The starting design is a nanobody that lies across the strands of its target, a cation transporter from Thermaceae.

Target sequence: MTPETSIRVGYLAVSGLTCADCAEEVQEALLEAEGVRMAAVFPEEGLAAVAYAPKITRRANLLLLVKAAAITHGRDYQAGWMGSRRMLGGEE

Starting nanobody: QVQLVESGGGLVQPGGSLRLSCAASGFTFSEFLMNWYRQVPGQGLEWVTSIDAEGDTYYADSVKGRFTVSRDNPKSTVSLQMNSLKPEDTGVYYCMAFLFGDTVERHWGQGTQVTVSS

Co-folded model of the target and the binder:
Amino acid sequence: MTPETSIRVGYLAVSGLTCADCAEEVQEALLEAEGVRMAAVFPEEGLAAVAYAPKITRRANLLLLVKAAAITHGRDYQAGWMGSRRMLGGEE
Amino acid sequence: QVQLVESGGGLVQPGGSLRLSCAASGFTFSEFLMNWYRQVPGQGLEWVTSIDAEGDTYYADSVKGRFTVSRDNPKSTVSLQMNSLKPEDTGVYYCMAFLFGDTVERHWGQGTQVTVSS
């Protein structure tokens, strides 16, 4: 049986990252999710990238985690899904 | 030597339409997320739309229902059809390719000006 753990890169459009800690708050929230291997947030582009295992966590959960972080920290930032692809470590 | 070249910008009246194109080279186009951003004078970049490797499309609320993104993988092009244009759509439109892997590369075109004015 082949391993069931595949990794995808998910992309999120993130807006409202106007504070000094905002990008780090989003990155930490995403990294705390089960099945997330890597996360990076690019405030100038309003973009986040997440390497995750879709069999373990879903895109809706990733979006919810960003919303929850905004609520927890009293922020206005938000995220929307921008697409996905296979992780480059398994390059085609 | 990733290259992205936008074209199709211009001056259009409110309510008009315009079609932008982005020609890409130097990477495996069909595998990556392609994006349109715009820069309104005096403001930062605003995400407009994306199209992923599987052809799924994503839009900012401000353009939903008016703009349509598409890709032609054999021609390595991404296009943006903009209908019902408003003055607030005025700006420089950029194509961006996001190459995420062992390193993170964000490649931008030179931009094409869209002006919506009576």

Numbering runs sequentially along each chain, not by an antibody scheme. All structures and binding effects here are computed rather than measured.

The nanobody's CDR3 sets Phe98 and Phe100 against a largely hydrophobic target surface that includes Val9, Tyr11, Met38, Phe42 and Ala49. CDR2 covers target residues Trp81 to Gly83, while framework Tyr37 hydrogen-bonds to the backbone of target Glu45. Each step makes substitutions in the baseline, the best nanobody so far.

We begin in CDR2, where Glu54 forms a salt bridge with target Arg8. Does aspartate in its place strengthen, weaken or preserve binding?

Prediction: It preserves binding, and the baseline stays. The shorter Asp54 makes no steady target contact, so the salt bridge seems dispensable.

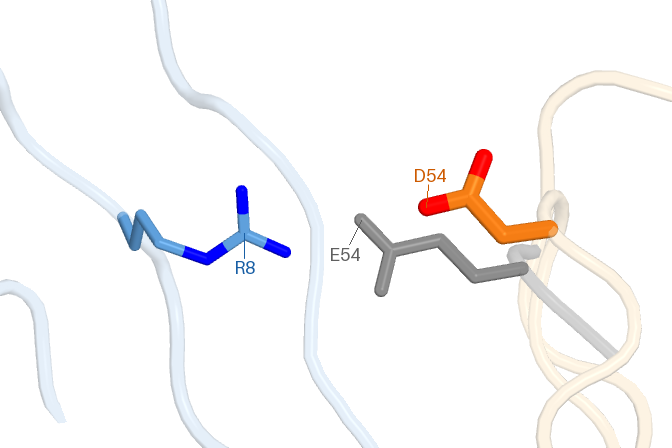
Aspartate replacing Glu54 near target Arg8, with the old side chain gray, the new one orange and target residues blue. Dashes in these pictures mark polar contacts in a single prediction; the discussion ignores those that don't recur across predictions.

Glu31, in CDR1, grazes target Arg85. Does a variant with aspartate here outperform the baseline?

Prediction: No, they perform alike, so Glu31 stays. Aspartate keeps both the charge and the marginal contact.

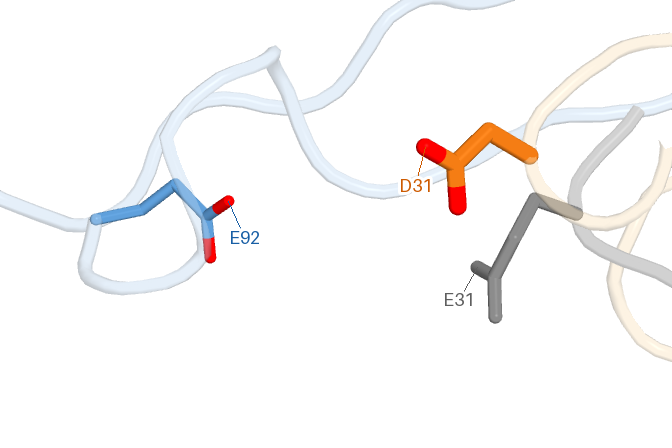
Aspartate replacing Glu31, with target Glu92.

Now take arginine in place of Glu31, phenylalanine in place of both Leu33 and Ser50, and methionine in place of Leu99. Glu31 grazes target Arg85, Leu33 meets target Tyr11, Ser50 meets target Met82, and Leu99 has no steady partner. Is this a stronger binder or a weaker one?

Prediction: A far weaker one, with no reliable pose. Two new rings may crowd the interface, though no single substitution can be blamed.

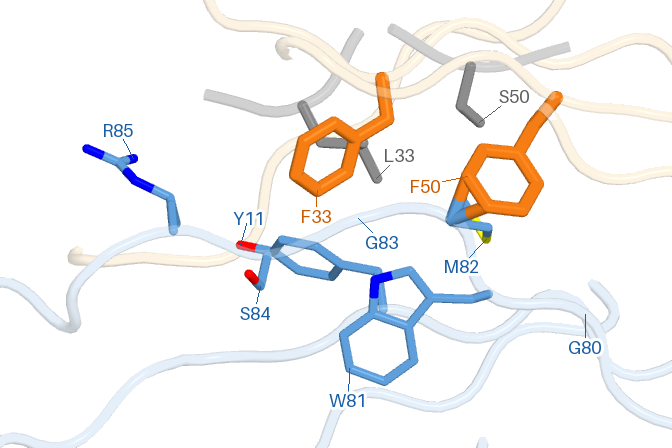
Phenylalanines replacing Leu33 and Ser50, with target Tyr11, Met82 and Gly83.

Asp102, in CDR3, has no steady target contact. What is your estimate for threonine in its place?

Prediction: Binding is preserved, and the baseline stands. Thr102 only brushes target Glu91, suggesting that the acid matters little here.

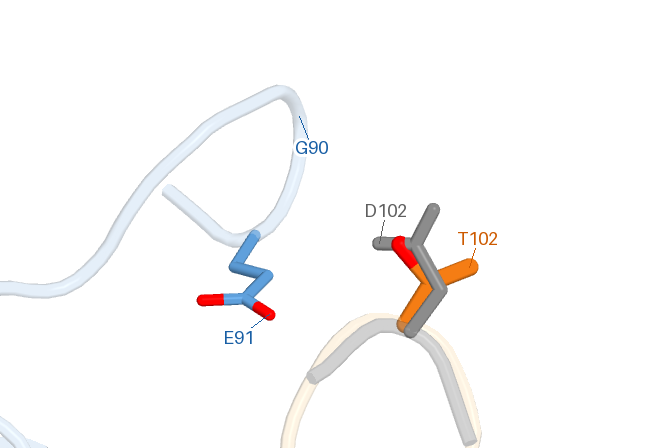
Threonine replacing Asp102, with target Gly90 and Glu91.

Consider tryptophan for Leu33, valine for Tyr58, tyrosine for Phe98 and valine for Arg106. On the target, Leu33 touches Tyr11; Tyr58 covers Trp81 to Gly83; Phe98 contacts Tyr11, Phe42, Leu47 and Ala49; and Arg106 lies against Phe42 and pairs with Glu45. Does this variant beat the baseline?

Prediction: No, it falls far short, and no dependable pose emerges. Several packing surfaces change together, so the cause stays unresolved.

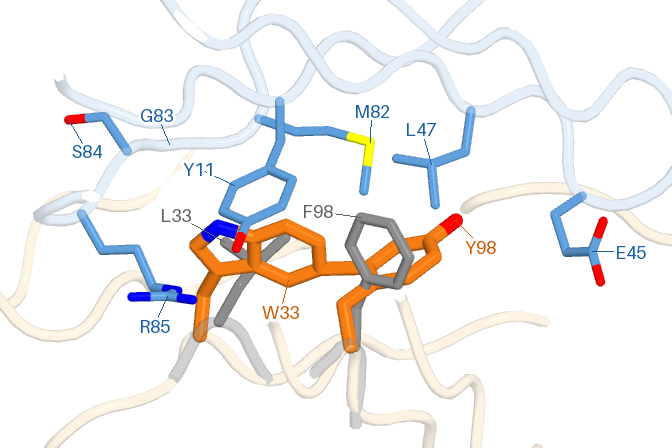
Tyrosine replacing Phe98 and tryptophan replacing Leu33, overlaid on the earlier pose, with target Tyr11 and Leu47.

Ser50 rests against target Met82. With arginine in its place, is the binder stronger or weaker?

Prediction: Far weaker, with no convincing placement on the target. A long, charged side chain probably cannot fit where serine does, which may also explain the earlier loss involving phenylalanine here.

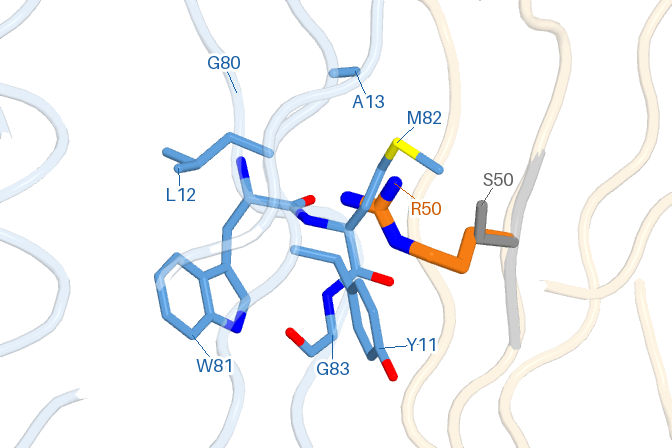
Arginine replacing Ser50, overlaid on the earlier pose, with target Tyr11 and Met82.

Next come threonine for Leu33, serine for Asp52, lysine for Tyr58 and isoleucine for Arg106. The original residues touch, respectively, target Tyr11, Gly83, the Trp81 to Gly83 stretch, and Phe42 with Glu45. Is binding strengthened, weakened or preserved?

Prediction: Greatly weakened, leaving the pose uncertain. Losing hydrophobic packing at 33 and 58 is one plausible cause, but neither change is isolated.

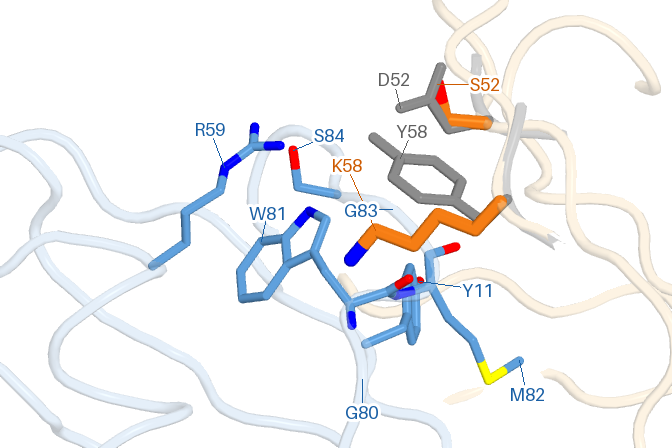
Lysine replacing Tyr58 and serine replacing Asp52, overlaid on the earlier pose, with target Trp81 to Ser84.

Tyr58 lies over target Trp81, Met82 and Gly83. Does phenylalanine in its place outperform the baseline?

Prediction: Yes, and this becomes the baseline. Phe58 keeps the contacts with target Met82 and Gly83, though not Trp81. Perhaps the site favors a ring with no hydroxyl to desolvate.

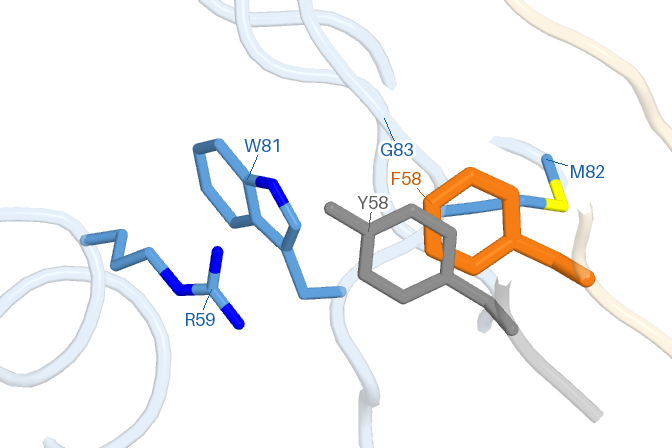
Phenylalanine replacing Tyr58, with target Arg59 and Trp81 to Gly83.

Suppose leucine takes the place of Phe58, which rests on target Met82 and Gly83. Stronger or weaker?

Prediction: Far weaker, without a trustworthy pose, so Phe58 stays. Hydrophobicity alone seems insufficient: tyrosine and phenylalanine both offer this strand a flat face, which branched leucine lacks.

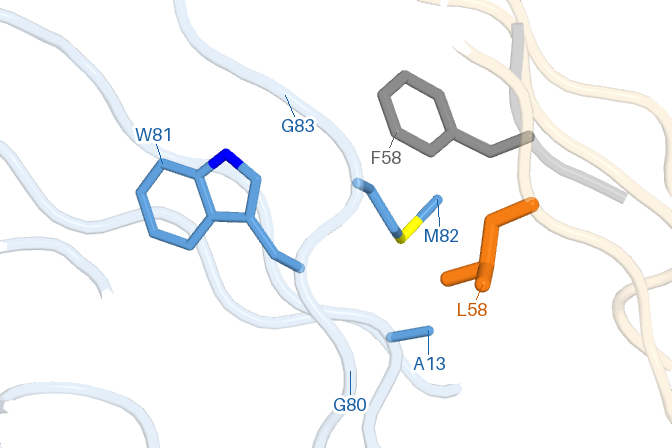
Leucine replacing Phe58, with target Trp81 to Gly83.

Arg106 contacts target Phe42 and forms a salt bridge with target Glu45. How do you expect leucine in its place to affect binding?

Prediction: Binding is preserved, and the baseline keeps arginine. Leu106 still touches both residues, while binder Glu31 gains a backbone hydrogen bond to target Arg85. Packing may matter more than charge at 106, unless that new bond compensates.

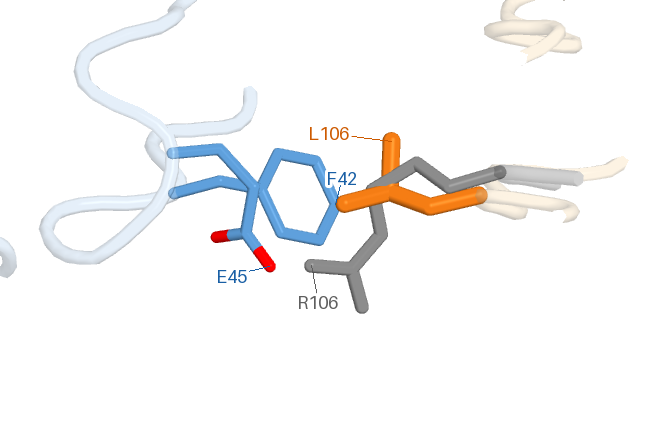
Leucine replacing Arg106, with target Phe42 and Glu45.

Take tryptophan for Leu33, methionine for Asp52, asparagine for Phe98 and alanine for Gly101. On the target, Leu33 meets Tyr11; Asp52 touches Gly83 and hydrogen-bonds to the Ser84 backbone; Phe98 covers Tyr11, Phe42, Leu47 and Ala49; and Gly101 skims Met38, Arg85 and Met87. Does this variant outperform the baseline?

Prediction: No, it does far worse, with no settled pose. Removing a central ring and a hydrogen-bonding side chain could each contribute, as could the added bulk.

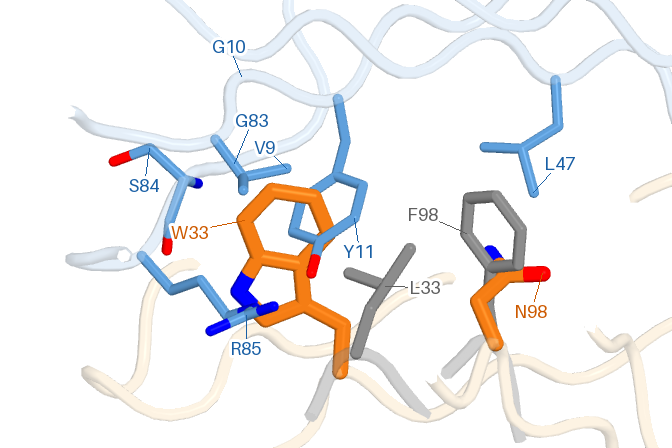
Tryptophan replacing Leu33 and asparagine replacing Phe98, overlaid on the earlier pose, with target Tyr11 and Leu47.

What about threonine for Ser30, leucine for Phe32, glycine for Asn35 and tyrosine for Ser50? Ser30 has no steady partner, Phe32 meets target Arg85, Asn35 grazes target Met82, and Ser50 rests on it. Is the result stronger or weaker?

Prediction: Far weaker, and its placement is unreliable. Crowding at 50 would fit the arginine result, although the other substitutions may share responsibility.

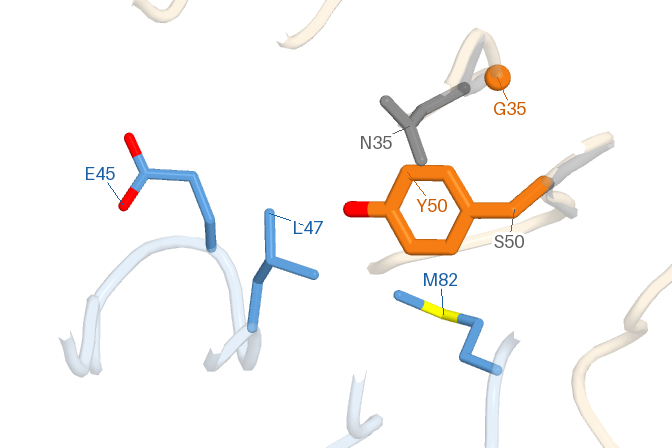
Tyrosine replacing Ser50 and glycine replacing Asn35, overlaid on the earlier pose, with target Leu47 and Met82.

Return to Glu54 and its salt bridge with target Arg8. Does valine in its place strengthen, weaken or preserve binding?

Prediction: It weakens binding greatly. Val54 has no steady contact, and binder Asp52 loses its hold on target Gly83 and Ser84. Since aspartate gave up the bridge harmlessly, the likelier problem is that a branched, nonpolar residue unsettles this loop.

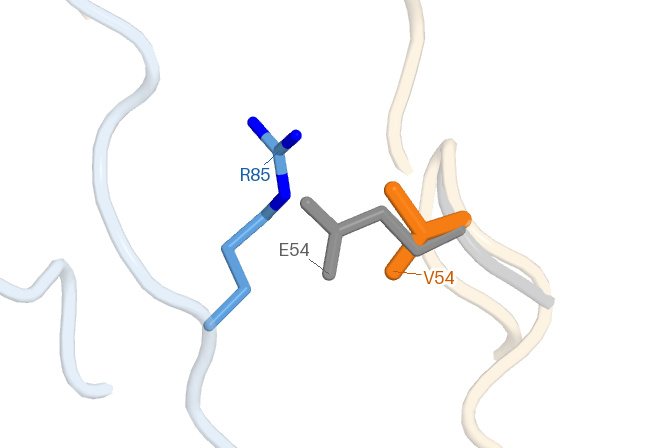
Valine replacing Glu54, the old binder overlaid on the new pose, with target Arg85.

Consider isoleucine for Thr28, tryptophan for Ser50, tyrosine for Asp52 and leucine for Phe100. On the target, Thr28 brushes Glu92, Ser50 meets Met82, and Asp52 holds Gly83 and Ser84. Phe100 contacts target Val9, Met38, Ala40, Ala49 and Ala51, with a backbone hydrogen bond to Arg85. Does this variant beat the baseline?

Prediction: No, it trails far behind, with no credible pose. CDR2 may be overfilled and the hydrophobic patch underfilled, but we cannot separate these effects.

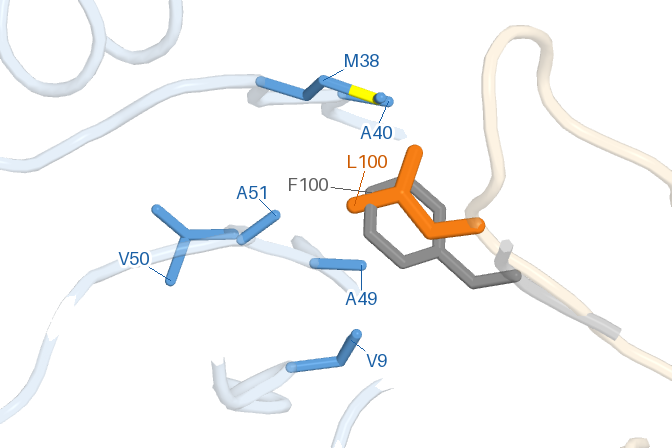
Leucine replacing Phe100, with target Val9, Met38, Ala40 and Ala49.

Now put arginine in place of both Glu31 and Phe32, valine in place of Phe58, and tryptophan in place of Phe98. On the target, Glu31 now touches Glu91, Phe32 meets Arg85, Phe58 covers Met82 and Gly83, and Phe98 sits among Tyr11, Phe42, Leu47 and Ala49. Stronger or weaker?

Prediction: Far weaker, with the pose in doubt. Losing the ring at 58 echoes the leucine result, and new positive charges near target Arg85 may add repulsion.

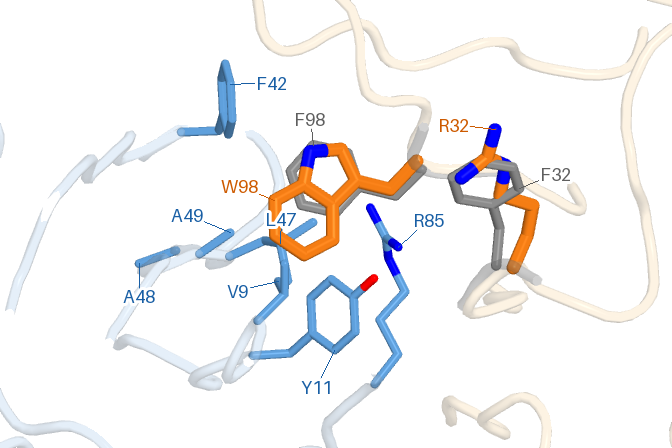
Tryptophan replacing Phe98 and arginine replacing Phe32, overlaid on the earlier pose, with target Tyr11, Phe42 and Arg85.

Take serine for Ala53, valine for Leu99, isoleucine for Asp102 and tyrosine for Thr103. Ala53 skims target Ser84 and Arg85; the others have no steady contact. What is your estimate for binding?

Prediction: It strengthens, and all four substitutions enter the baseline. Tyr103 reaches target Met38 and Ile102 brushes target Glu91, while Ser53 and Val99 lack steady partners. The pose shifts: binder Glu31 pairs with target Arg86, Phe32 meets target Leu88, and Leu33 meets target Gly83, while Ser50 and Asp52 lose their contacts. Extra hydrophobic packing may help, but the credit belongs to the group.

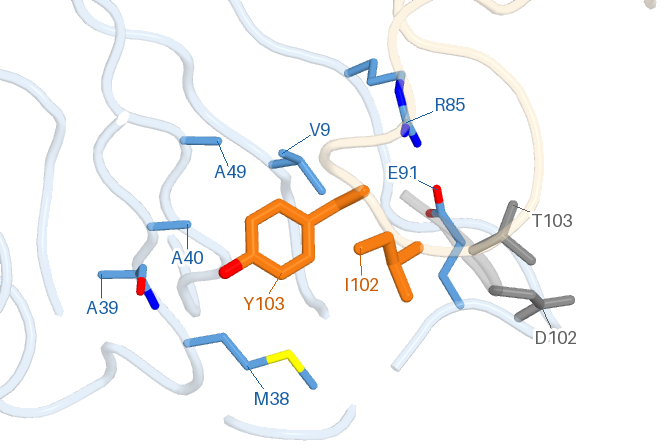
Tyrosine replacing Thr103 and isoleucine replacing Asp102, the old binder overlaid on the new pose, with target Met38 and Glu91.

Phe32 now lies against target Arg85 and Leu88. Does tyrosine in its place outperform the baseline?

Prediction: Yes, by a wide margin, and it is carried forward. Tyr32 itself makes no steady target contact, and the pose shifts again. Binder Asp52 regains target Gly83 and the Ser84 backbone hydrogen bond, Leu33 moves from target Gly83 to Met82, and Glu31 loses its salt bridge. The benefit seems indirect, perhaps because the more polar ring favors solvent and lets the neighboring loops reseat.

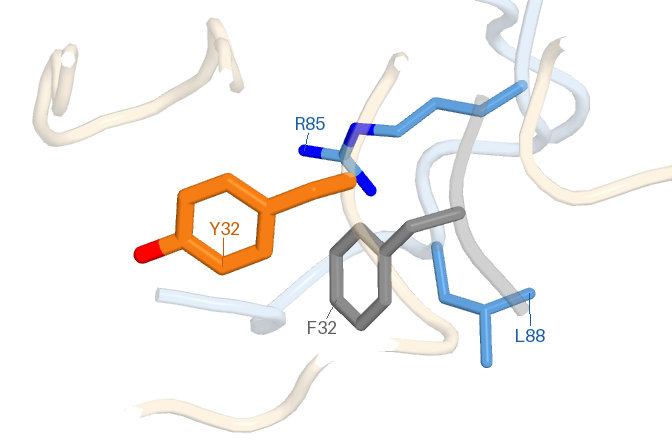
Tyrosine replacing Phe32, with target Arg85 and Leu88.

This is the best design overall, predicted to bind far better than the start, with a confidently modelled interface. It carries Tyr32, Ser53, Phe58, Val99, Ile102 and Tyr103.

Final nanobody: QVQLVESGGGLVQPGGSLRLSCAASGFTFSEYLMNWYRQVPGQGLEWVTSIDSEGDTFYADSVKGRFTVSRDNPKSTVSLQMNSLKPEDTGVYYCMAFVFGIYVERHWGQGTQVTVSS

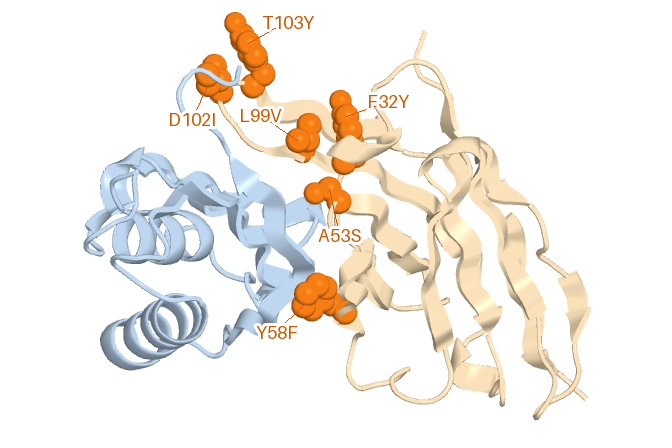
The final complex, target pale blue and binder pale orange, with side chains that differ from the start as orange spheres.

So what does this target want? The predictions favor keeping Phe98 against target Tyr11, Phe42 and Leu47, and Phe100 across the patch around target Val9, Met38 and Ala49, although neither was changed alone. Along target Trp81 to Ser84, they favor phenylalanine at 58, a small residue at 50 and hydrogen-bonding Asp52, with Leu33 and Trp47 also packing against target Met82. Binder Tyr37 holds target Glu45, beside which position 106 accepts arginine or leucine. Tyrosine is preferred at 32, and either acid suits 54.

The predictions argue against bulk at 50, losing the ring at 58, valine at 54, and replacing several packing residues at once. Close fit against the target's strands appears to matter more than either of the starting salt bridges.